Substitutions in a nanobody designed against an Alphaproteobacteria toxin

The target, a toxin from Alphaproteobacteria: MPASNLTAYRLTPAAQCDLEDIWLYTAQTWSMAQADRYTDIIEDTFDRLLFMPEMARERPEFDPPVRIHPSSRHLIIYRVEQDQLIILRVLGAGQDWQTILRAADQ

The starting nanobody, numbered sequentially along its chain: QVQLQESGGGLVQAGGSLRLSCAASGNNVDINYAGWYRQAPGKEREFVAGITGNDGLFYADSVKGRFTISRDNAKNTVYLQMNSLKPEDTAVYYCAVRESGRRGSPVVRLYWGQGTQVTVSS

Predicted complex (target, then binder):
């Protein structure tokens, strides 16, 4: 049970690209101001997960197991490794995220 | 250089109240993102309360309705108001505060205080 004394969260390169893609899509569809607001909400969720990583259960159907927590129209895919919370992906809730995550297992 | 100093702990009878303070010094912390944790003897440290920059307030179920987290930006201080205290609340209480920095950073750290003892007698 790792959770209660985490010292940081860290985004993988894939998660960083996910956030950049979300910002760009939102900015192109609505506005740069909306893109800033939307990604701020996602990043506030990272802080909440850092405080309480057990909010989402571990999902053993993935290898290695991950935790999945919603933020607005996206899902945050993460796990805890030692004293750090690792943000693996930020995927659209309407995407086939299960297939995406299973492909990454390979 | 970041320093977090908890204070306000002590001995109190069940049903009483305490207010914990976490004074932050240094230029690498953002008290708009802070949390309180506690650790009883022989137990793992557990989350108590947290606050985020979008005014999100989050509480462990065991303290909801009794504890309130708040902050005072002028004093660079985070508070935990603890009411209706129970013997089960006896623990060392720690504050944790987010590293300051721009949005989009791929790594964000928490800084931890040294803790303050709260003892609730029956």

All structures and binding effects described here come from computation, not measurement.

The starting design is the first incumbent, the running best from which each mutant is made and against which it is judged. In its CDR3, R103 forms salt bridges with target D40 and E43, and V107 packs on target R10. Is binding gained or reduced with R103A and V107Q?

Prediction: Greatly reduced. Q107 still packs on target R10, and A103 touches target E43, but the salt bridges are gone. Removing a positive charge from beside an acidic helix is the likelier cause, though the substitutions are not separated here.

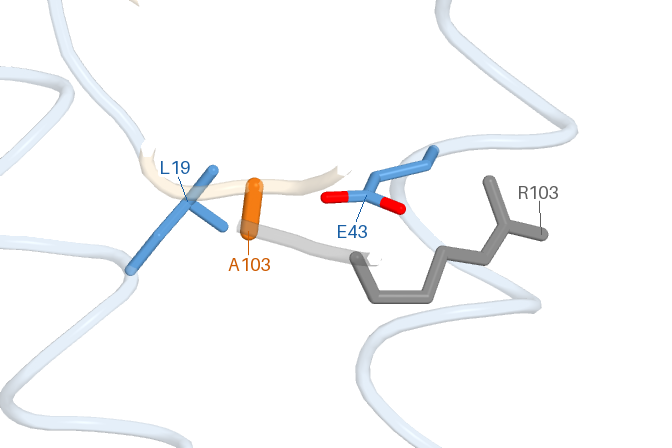
R103A near target L19 and E43, with the old binder laid onto the new pose, the old side chain gray, the new one orange and target residues blue. In every panel, a dashed line is a polar contact in that particular model; only those that persist from model to model count as bonds in the text.

The next mutant combines V29L, F58L and G104F. V29 in CDR1 has no steady target contact, F58 in CDR2 packs on target R48, and G104 in CDR3 offers only a backbone hydrogen bond to target E43. Is this variant a poorer binder than the incumbent?

Prediction: No, it is a better binder, and it becomes the incumbent. F104 packs against target L19, E20, W23, T39 and E43, while its backbone bonds to Q16 and E43. L58 adds target F51 and M52 to its contacts, and L29 still has no steady partner. Covering a partly hydrophobic patch between helices with an aromatic ring plausibly helps, but the credit belongs to the set.

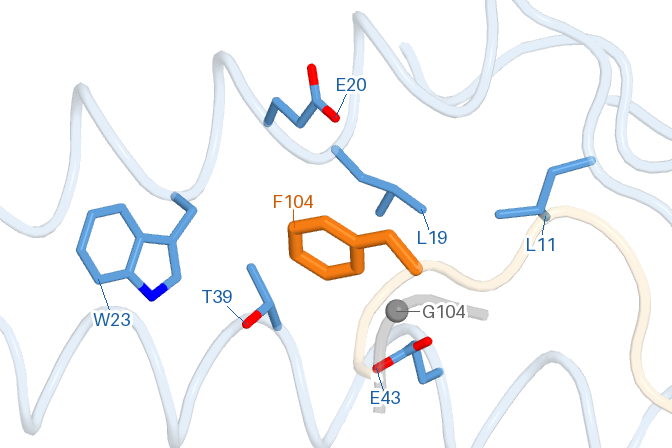
G104F among target L11, L19, E20, W23, T39 and E43.

T52 in CDR2 now hydrogen-bonds to target D44 and packs on D47, R48 and F51. Would you expect T52I to destabilise the complex?

Prediction: No, the complex is likely stabilised, and T52I is carried forward. Isoleucine gives up the hydrogen bond but keeps the same packing partners, and binder Y37 gains a hydrogen bond to the backbone of target F51. Nonpolar bulk beside that ring seems to be worth more than the hydroxyl.

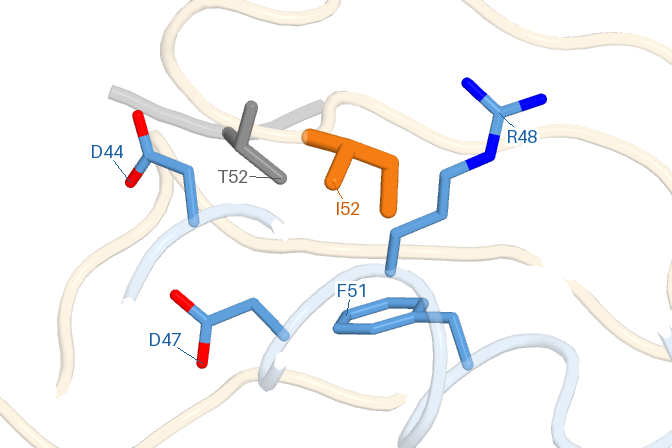
T52I beside target D44, D47, R48 and F51.

Y33 in CDR1 hydrogen-bonds to target D44 and packs on D47, while F104 rests on target L19, W23, T39 and E43. If the variant with Y33L and F104W were made, would it lose grip on the target?

Prediction: No, its grip stays about the same, and the incumbent stands. L33 trades the aspartates for target F51. W104 covers much the same patch, adding target E20 but losing E43. Either both substitutions are tolerated or their effects cancel.

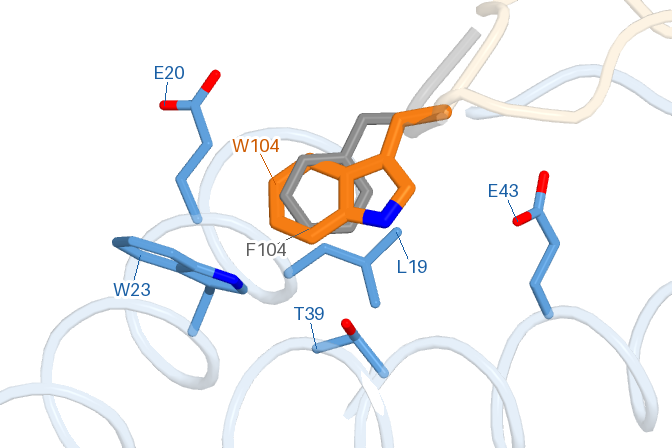
F104W with target L19, E20, W23, T39 and E43.

The incumbent thus retains Y33 against target D44 and D47. Is Y33R likely to strengthen binding?

Prediction: No, it is probably neutral and is not kept. R33 forms salt bridges with both aspartates. Charged groups must shed water to pair, which may leave little net gain over the tyrosine's contacts.

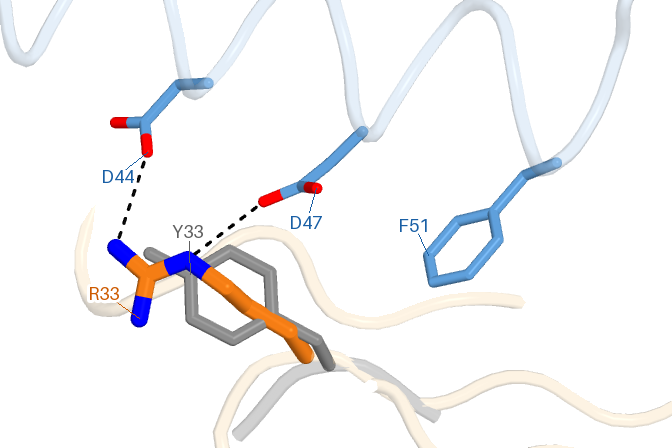
Y33R near target D44, D47 and F51.

V107 lies along a target strand, packing on R10. Does V107I make the association less stable?

Prediction: No, stability is about the same, so valine stays. I107 also reaches target A8, apparently to little effect. Both side chains are beta-branched and suit an extended backbone.

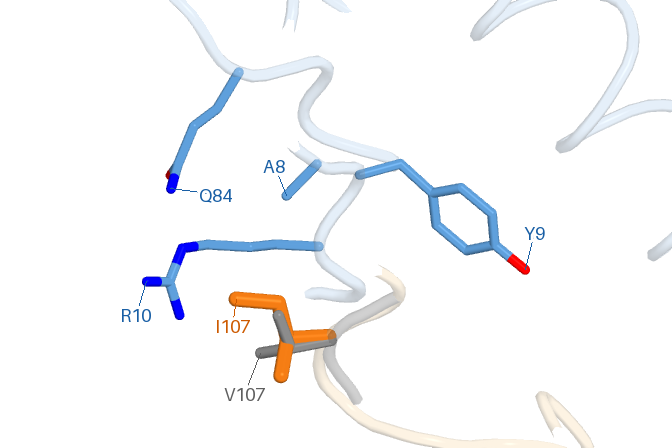
V107I near target A8, Y9, R10 and Q84.

A96, at the base of CDR3, only grazes target F51. Is binding gained or reduced with A96P?

Prediction: Reduced. P96 still just brushes that ring, but binder R98 stops packing on target D47, and binder W112 on target S4 and N5. Proline lacks an amide hydrogen and restricts the backbone, so it may disturb the strand supporting the loop.

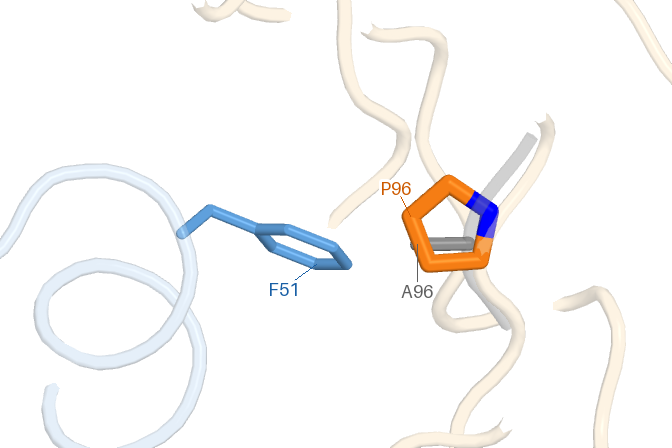
A96P near target F51.

A34 in CDR1 makes marginal contact with target F51. V108 in CDR3 packs on target Y9 and pairs with it backbone to backbone. Is the variant with A34L and V108F a poorer binder than the incumbent?

Prediction: Yes, a far poorer binder. Both new residues keep the old contacts, while binder L110 loses its packing on target F51. The larger side chains may crowd their surroundings, but neither can be singled out.

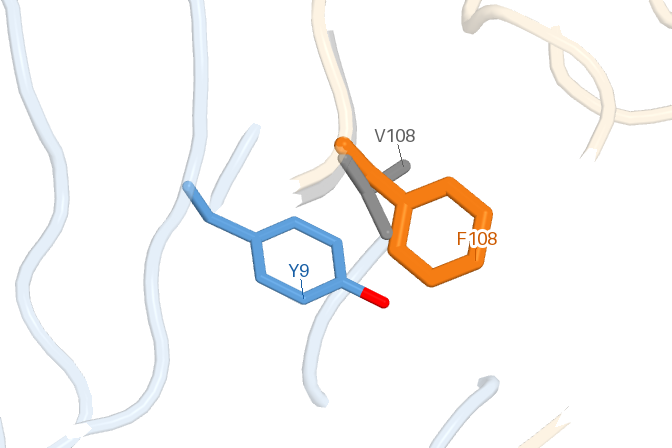
V108F beside target Y9.

R98 in CDR3 forms a salt bridge with target D47. R103 now bridges to target D36 and D40 and hydrogen-bonds to T39, and V108 lies on target Y9. Would you expect R98N, R103N and V108W together to destabilise the complex?

Prediction: Yes, the complex is likely much destabilised. No reliable binding pose emerges, so new contacts cannot be described. Losing positive charge opposite the acidic helix could be responsible, as could the bulky tryptophan.

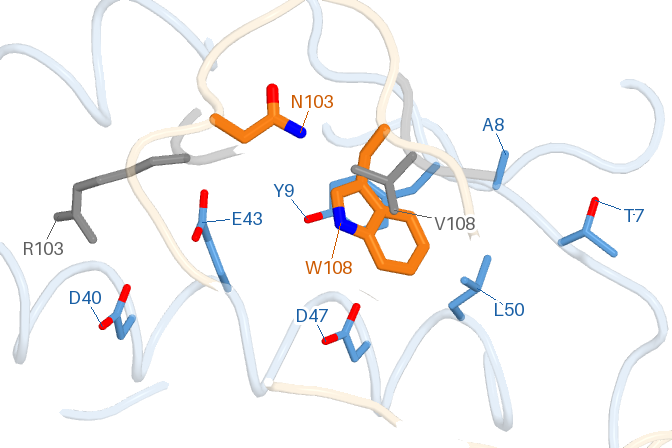
V108W and R103N with target T7, A8, Y9, D40, E43, D47 and L50.

Another mutant carries R103Y, V107I and V108F, replacing the residues that contact target D36 and D40, R10, and Y9, respectively. If it were made, would it lose grip on the target?

Prediction: Yes, its grip would loosen sharply, and the model cannot place it with confidence. V107I alone appears neutral, so suspicion falls on the lost charge at binder position 103, the ring at 108, or both.

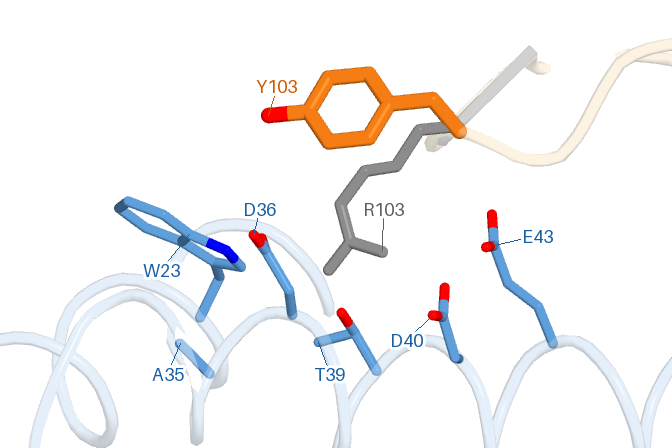
R103Y with target W23, A35, D36, T39, D40 and E43.

F104 covers the patch around target L19 and W23. L110 in CDR3 packs on target T7, L50 and F51 and makes a backbone hydrogen bond with T7. Is the pair F104E and L110I likely to strengthen binding?

Prediction: No, it probably weakens it. E104 finds no steady contact, perhaps because a carboxylate is unwelcome near target E20 and E43. I110 keeps the backbone bond but exchanges target F51 for L6. Either change could contribute.

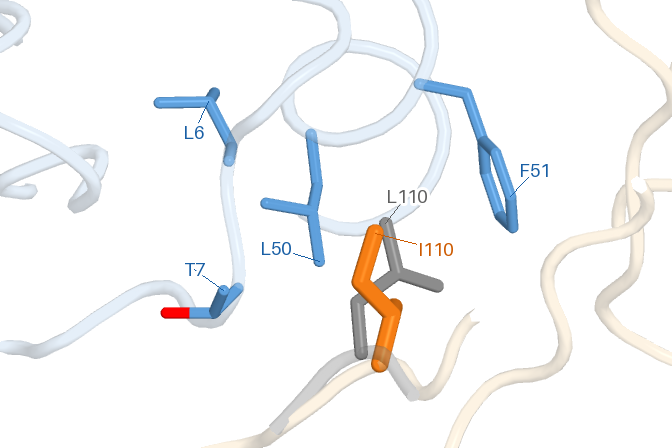
L110I among target L6, T7, L50 and F51.

Binder A34 sits at the edge of contact with target F51. Does A34D make the association less stable?

Prediction: Yes, association becomes far less stable. D34 gains no partner, and binder Y37 and W112 lose their hydrogen bonds to the backbones of target F51 and L6, respectively. A larger, charged residue may fit poorly within the nanobody here and shift the binding face.

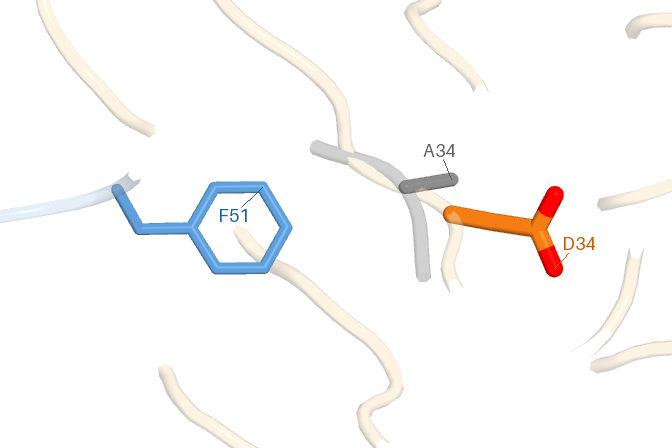
A34D near target F51.

S105 in CDR3 lightly brushes target L11 and E43. Is binding gained or reduced with S105F?

Prediction: Greatly reduced. F105 only skims target L11, and the contacts do not explain the loss. The loop may need a small residue here to hold its shape.

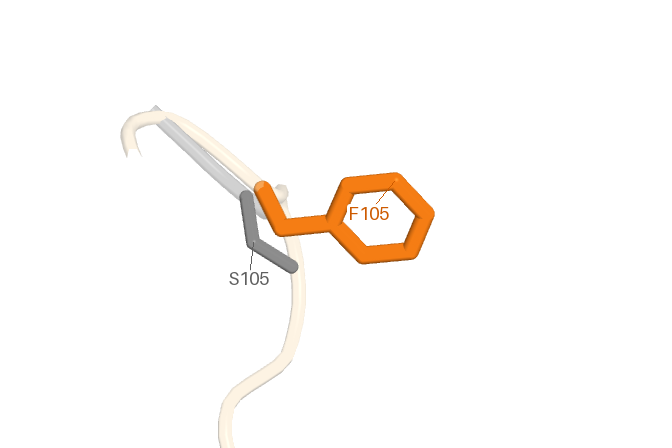
S105F, with no target residue close enough to be drawn.

A34I and S105W both replace residues with only glancing contacts, to target F51 and to target L11 and E43, respectively. Is this variant a poorer binder than the incumbent?

Prediction: Yes, a much poorer binder. Neither larger side chain gains real contact, and binder W112 stops packing on target S4. The result fits a preference for small residues at both sites without apportioning the loss.

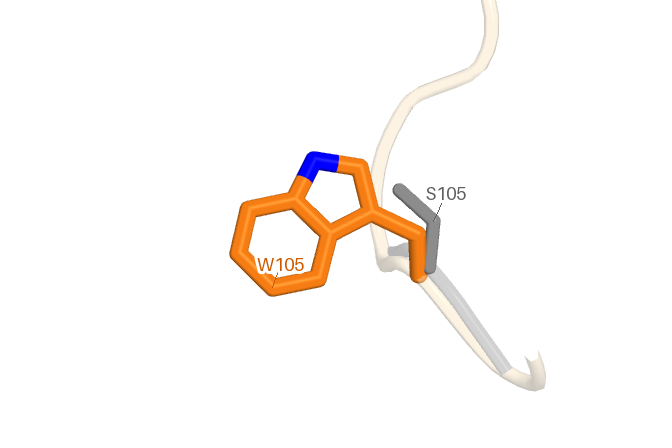
S105W, with no target residue near enough to be shown.

F104 rests on target L19, W23, T39 and E43, S105 skirts target L11 and E43, and L110 meets target T7, L50 and F51. Would you expect F104Y, S105M and L110F together to destabilise the complex?

Prediction: Yes, the complex is likely destabilised. Y104 hydrogen-bonds to target T39 but loses W23 and E43. M105 adds no contact, and F110 keeps target L50 and F51 but no longer packs on T7. Poorer coverage of the W23 patch is one possible cause, and extra bulk at 105 or 110 is another.

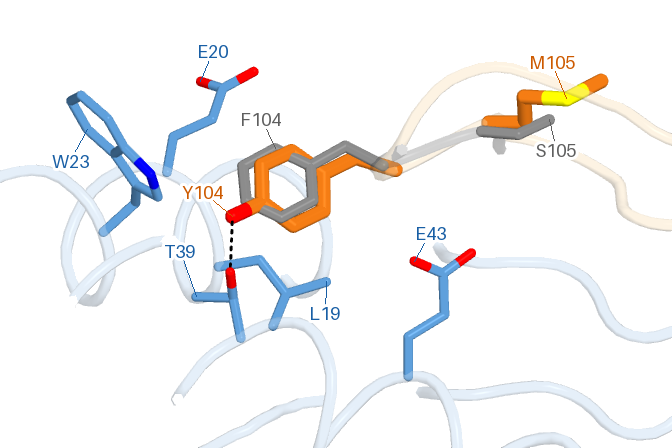
F104Y and S105M with target L19, E20, W23, T39 and E43.

G35 in CDR1 scarcely reaches target F51, and S105 has its slight contact with target L11 and E43. If the variant with G35R and S105Y were made, would it lose grip on the target?

Prediction: Yes, its grip would loosen greatly. R35 gains a salt bridge with target D47, but binder Y37, F47 and I52 lose contacts with target F51 or M52. Arginine may crowd this cluster, although the ring at 105, which gains nothing, could account for the loss by itself.

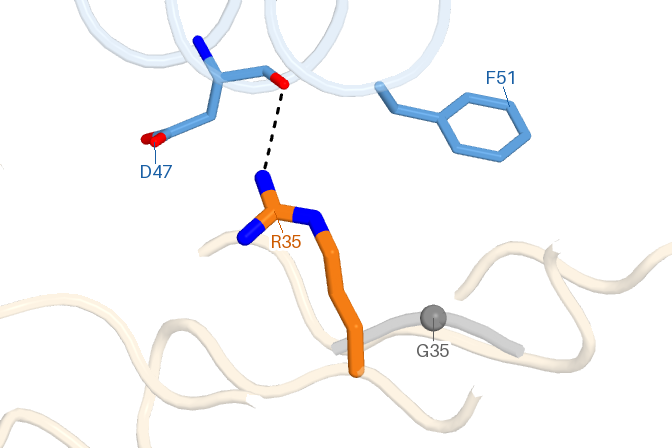
G35R beside target D47 and F51.

L110 spans target T7, L50 and F51. Is L110I on its own likely to strengthen binding?

Prediction: No, it probably weakens it. I110 again keeps the backbone bond to target T7 and picks up L6 at the expense of F51. Leucine branches farther from the backbone, which seems to give a better fit against that ring. This substitution may also explain much of the loss seen alongside F104E.

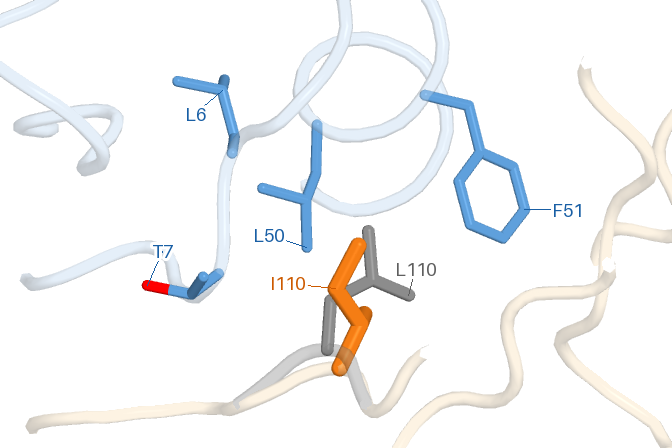
L110I alone, with target L6, T7, L50 and F51.

Binder V107 packs on the positively charged target R10. Does V107E make the association less stable?

Prediction: No, stability is about the same, and the incumbent stands. E107 packs on the arginine without forming a salt bridge. This position seems tolerant, which further implicates R103A in the first mutant.

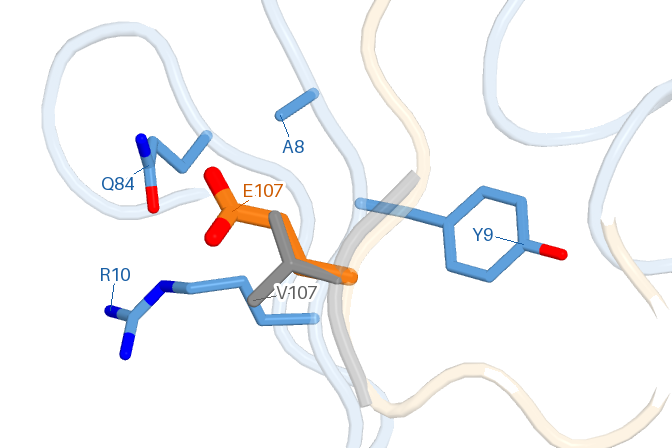
V107E near target A8, Y9, R10 and Q84.

Y33 contacts target D44 and D47, while G101 in CDR3 has no steady target partner. Is binding gained or reduced with Y33R and G101A?

Prediction: Gained, and this mutant becomes the incumbent. R33 again forms salt bridges with both aspartates, and A101 makes no steady contact. Since Y33R alone appears neutral, G101A seems to make the difference, perhaps by stiffening the loop. Whether it would help without R33 is untested.

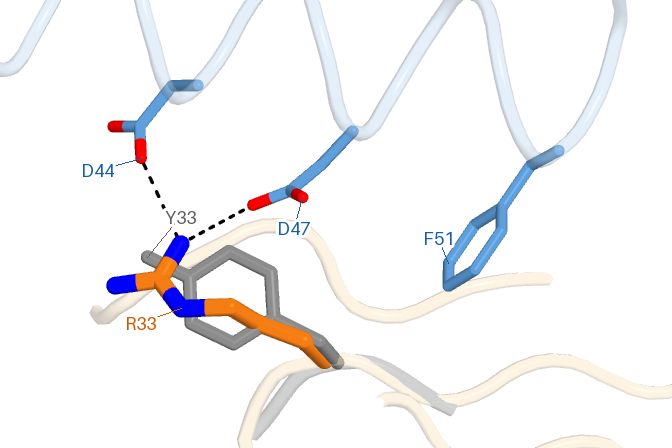
Y33R in the mutant with G101A, near target D44, D47 and F51.

The best design carries V29L, Y33R, T52I, F58L, G101A and G104F. It is predicted to bind far better than the starting nanobody, with a confidently modelled interface.

Its sequence: QVQLQESGGGLVQAGGSLRLSCAASGNNLDINRAGWYRQAPGKEREFVAGIIGNDGLLYADSVKGRFTISRDNAKNTVYLQMNSLKPEDTAVYYCAVRESARRFSPVVRLYWGQGTQVTVSS

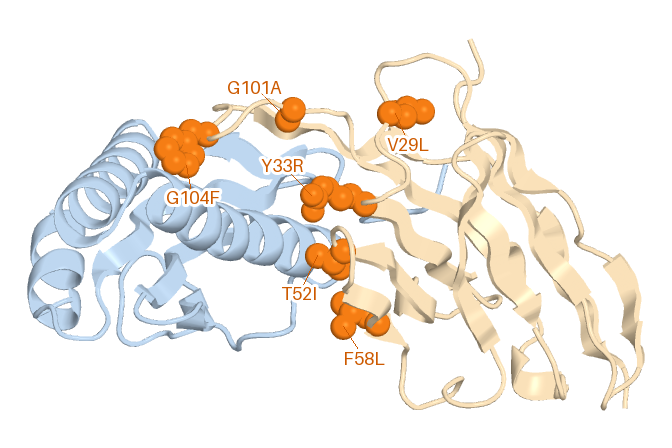
The whole final complex, with the target pale blue, the binder pale orange and side chains that differ from the start as orange spheres.

The predictions favor a binder that meets the target's acidic helix with positive charge: R103 against D36 and D40, and R98 against D47. Binder position 33 accepts either arginine or tyrosine opposite target D44 and D47. They also favor nonpolar packing, with binder I52 and L110 against target F51, supported by framework Y37, and phenylalanine or possibly tryptophan at 104 over target L19 and W23.

Along the target strand, the favored designs keep backbone hydrogen bonds from binder P106, V108 and L110 to target L11, Y9 and T7. The side chain at binder 107 can vary, and alanine is favored at 101, at least alongside R33.

The predictions argue against charge at binder position 34, proline at 96, a large ring at 105 and isoleucine at 110. On evidence from combined substitutions only, they also discourage removing the arginines at 98 and 103, placing an acid at 104, and adding bulk at 34, 35 or 108.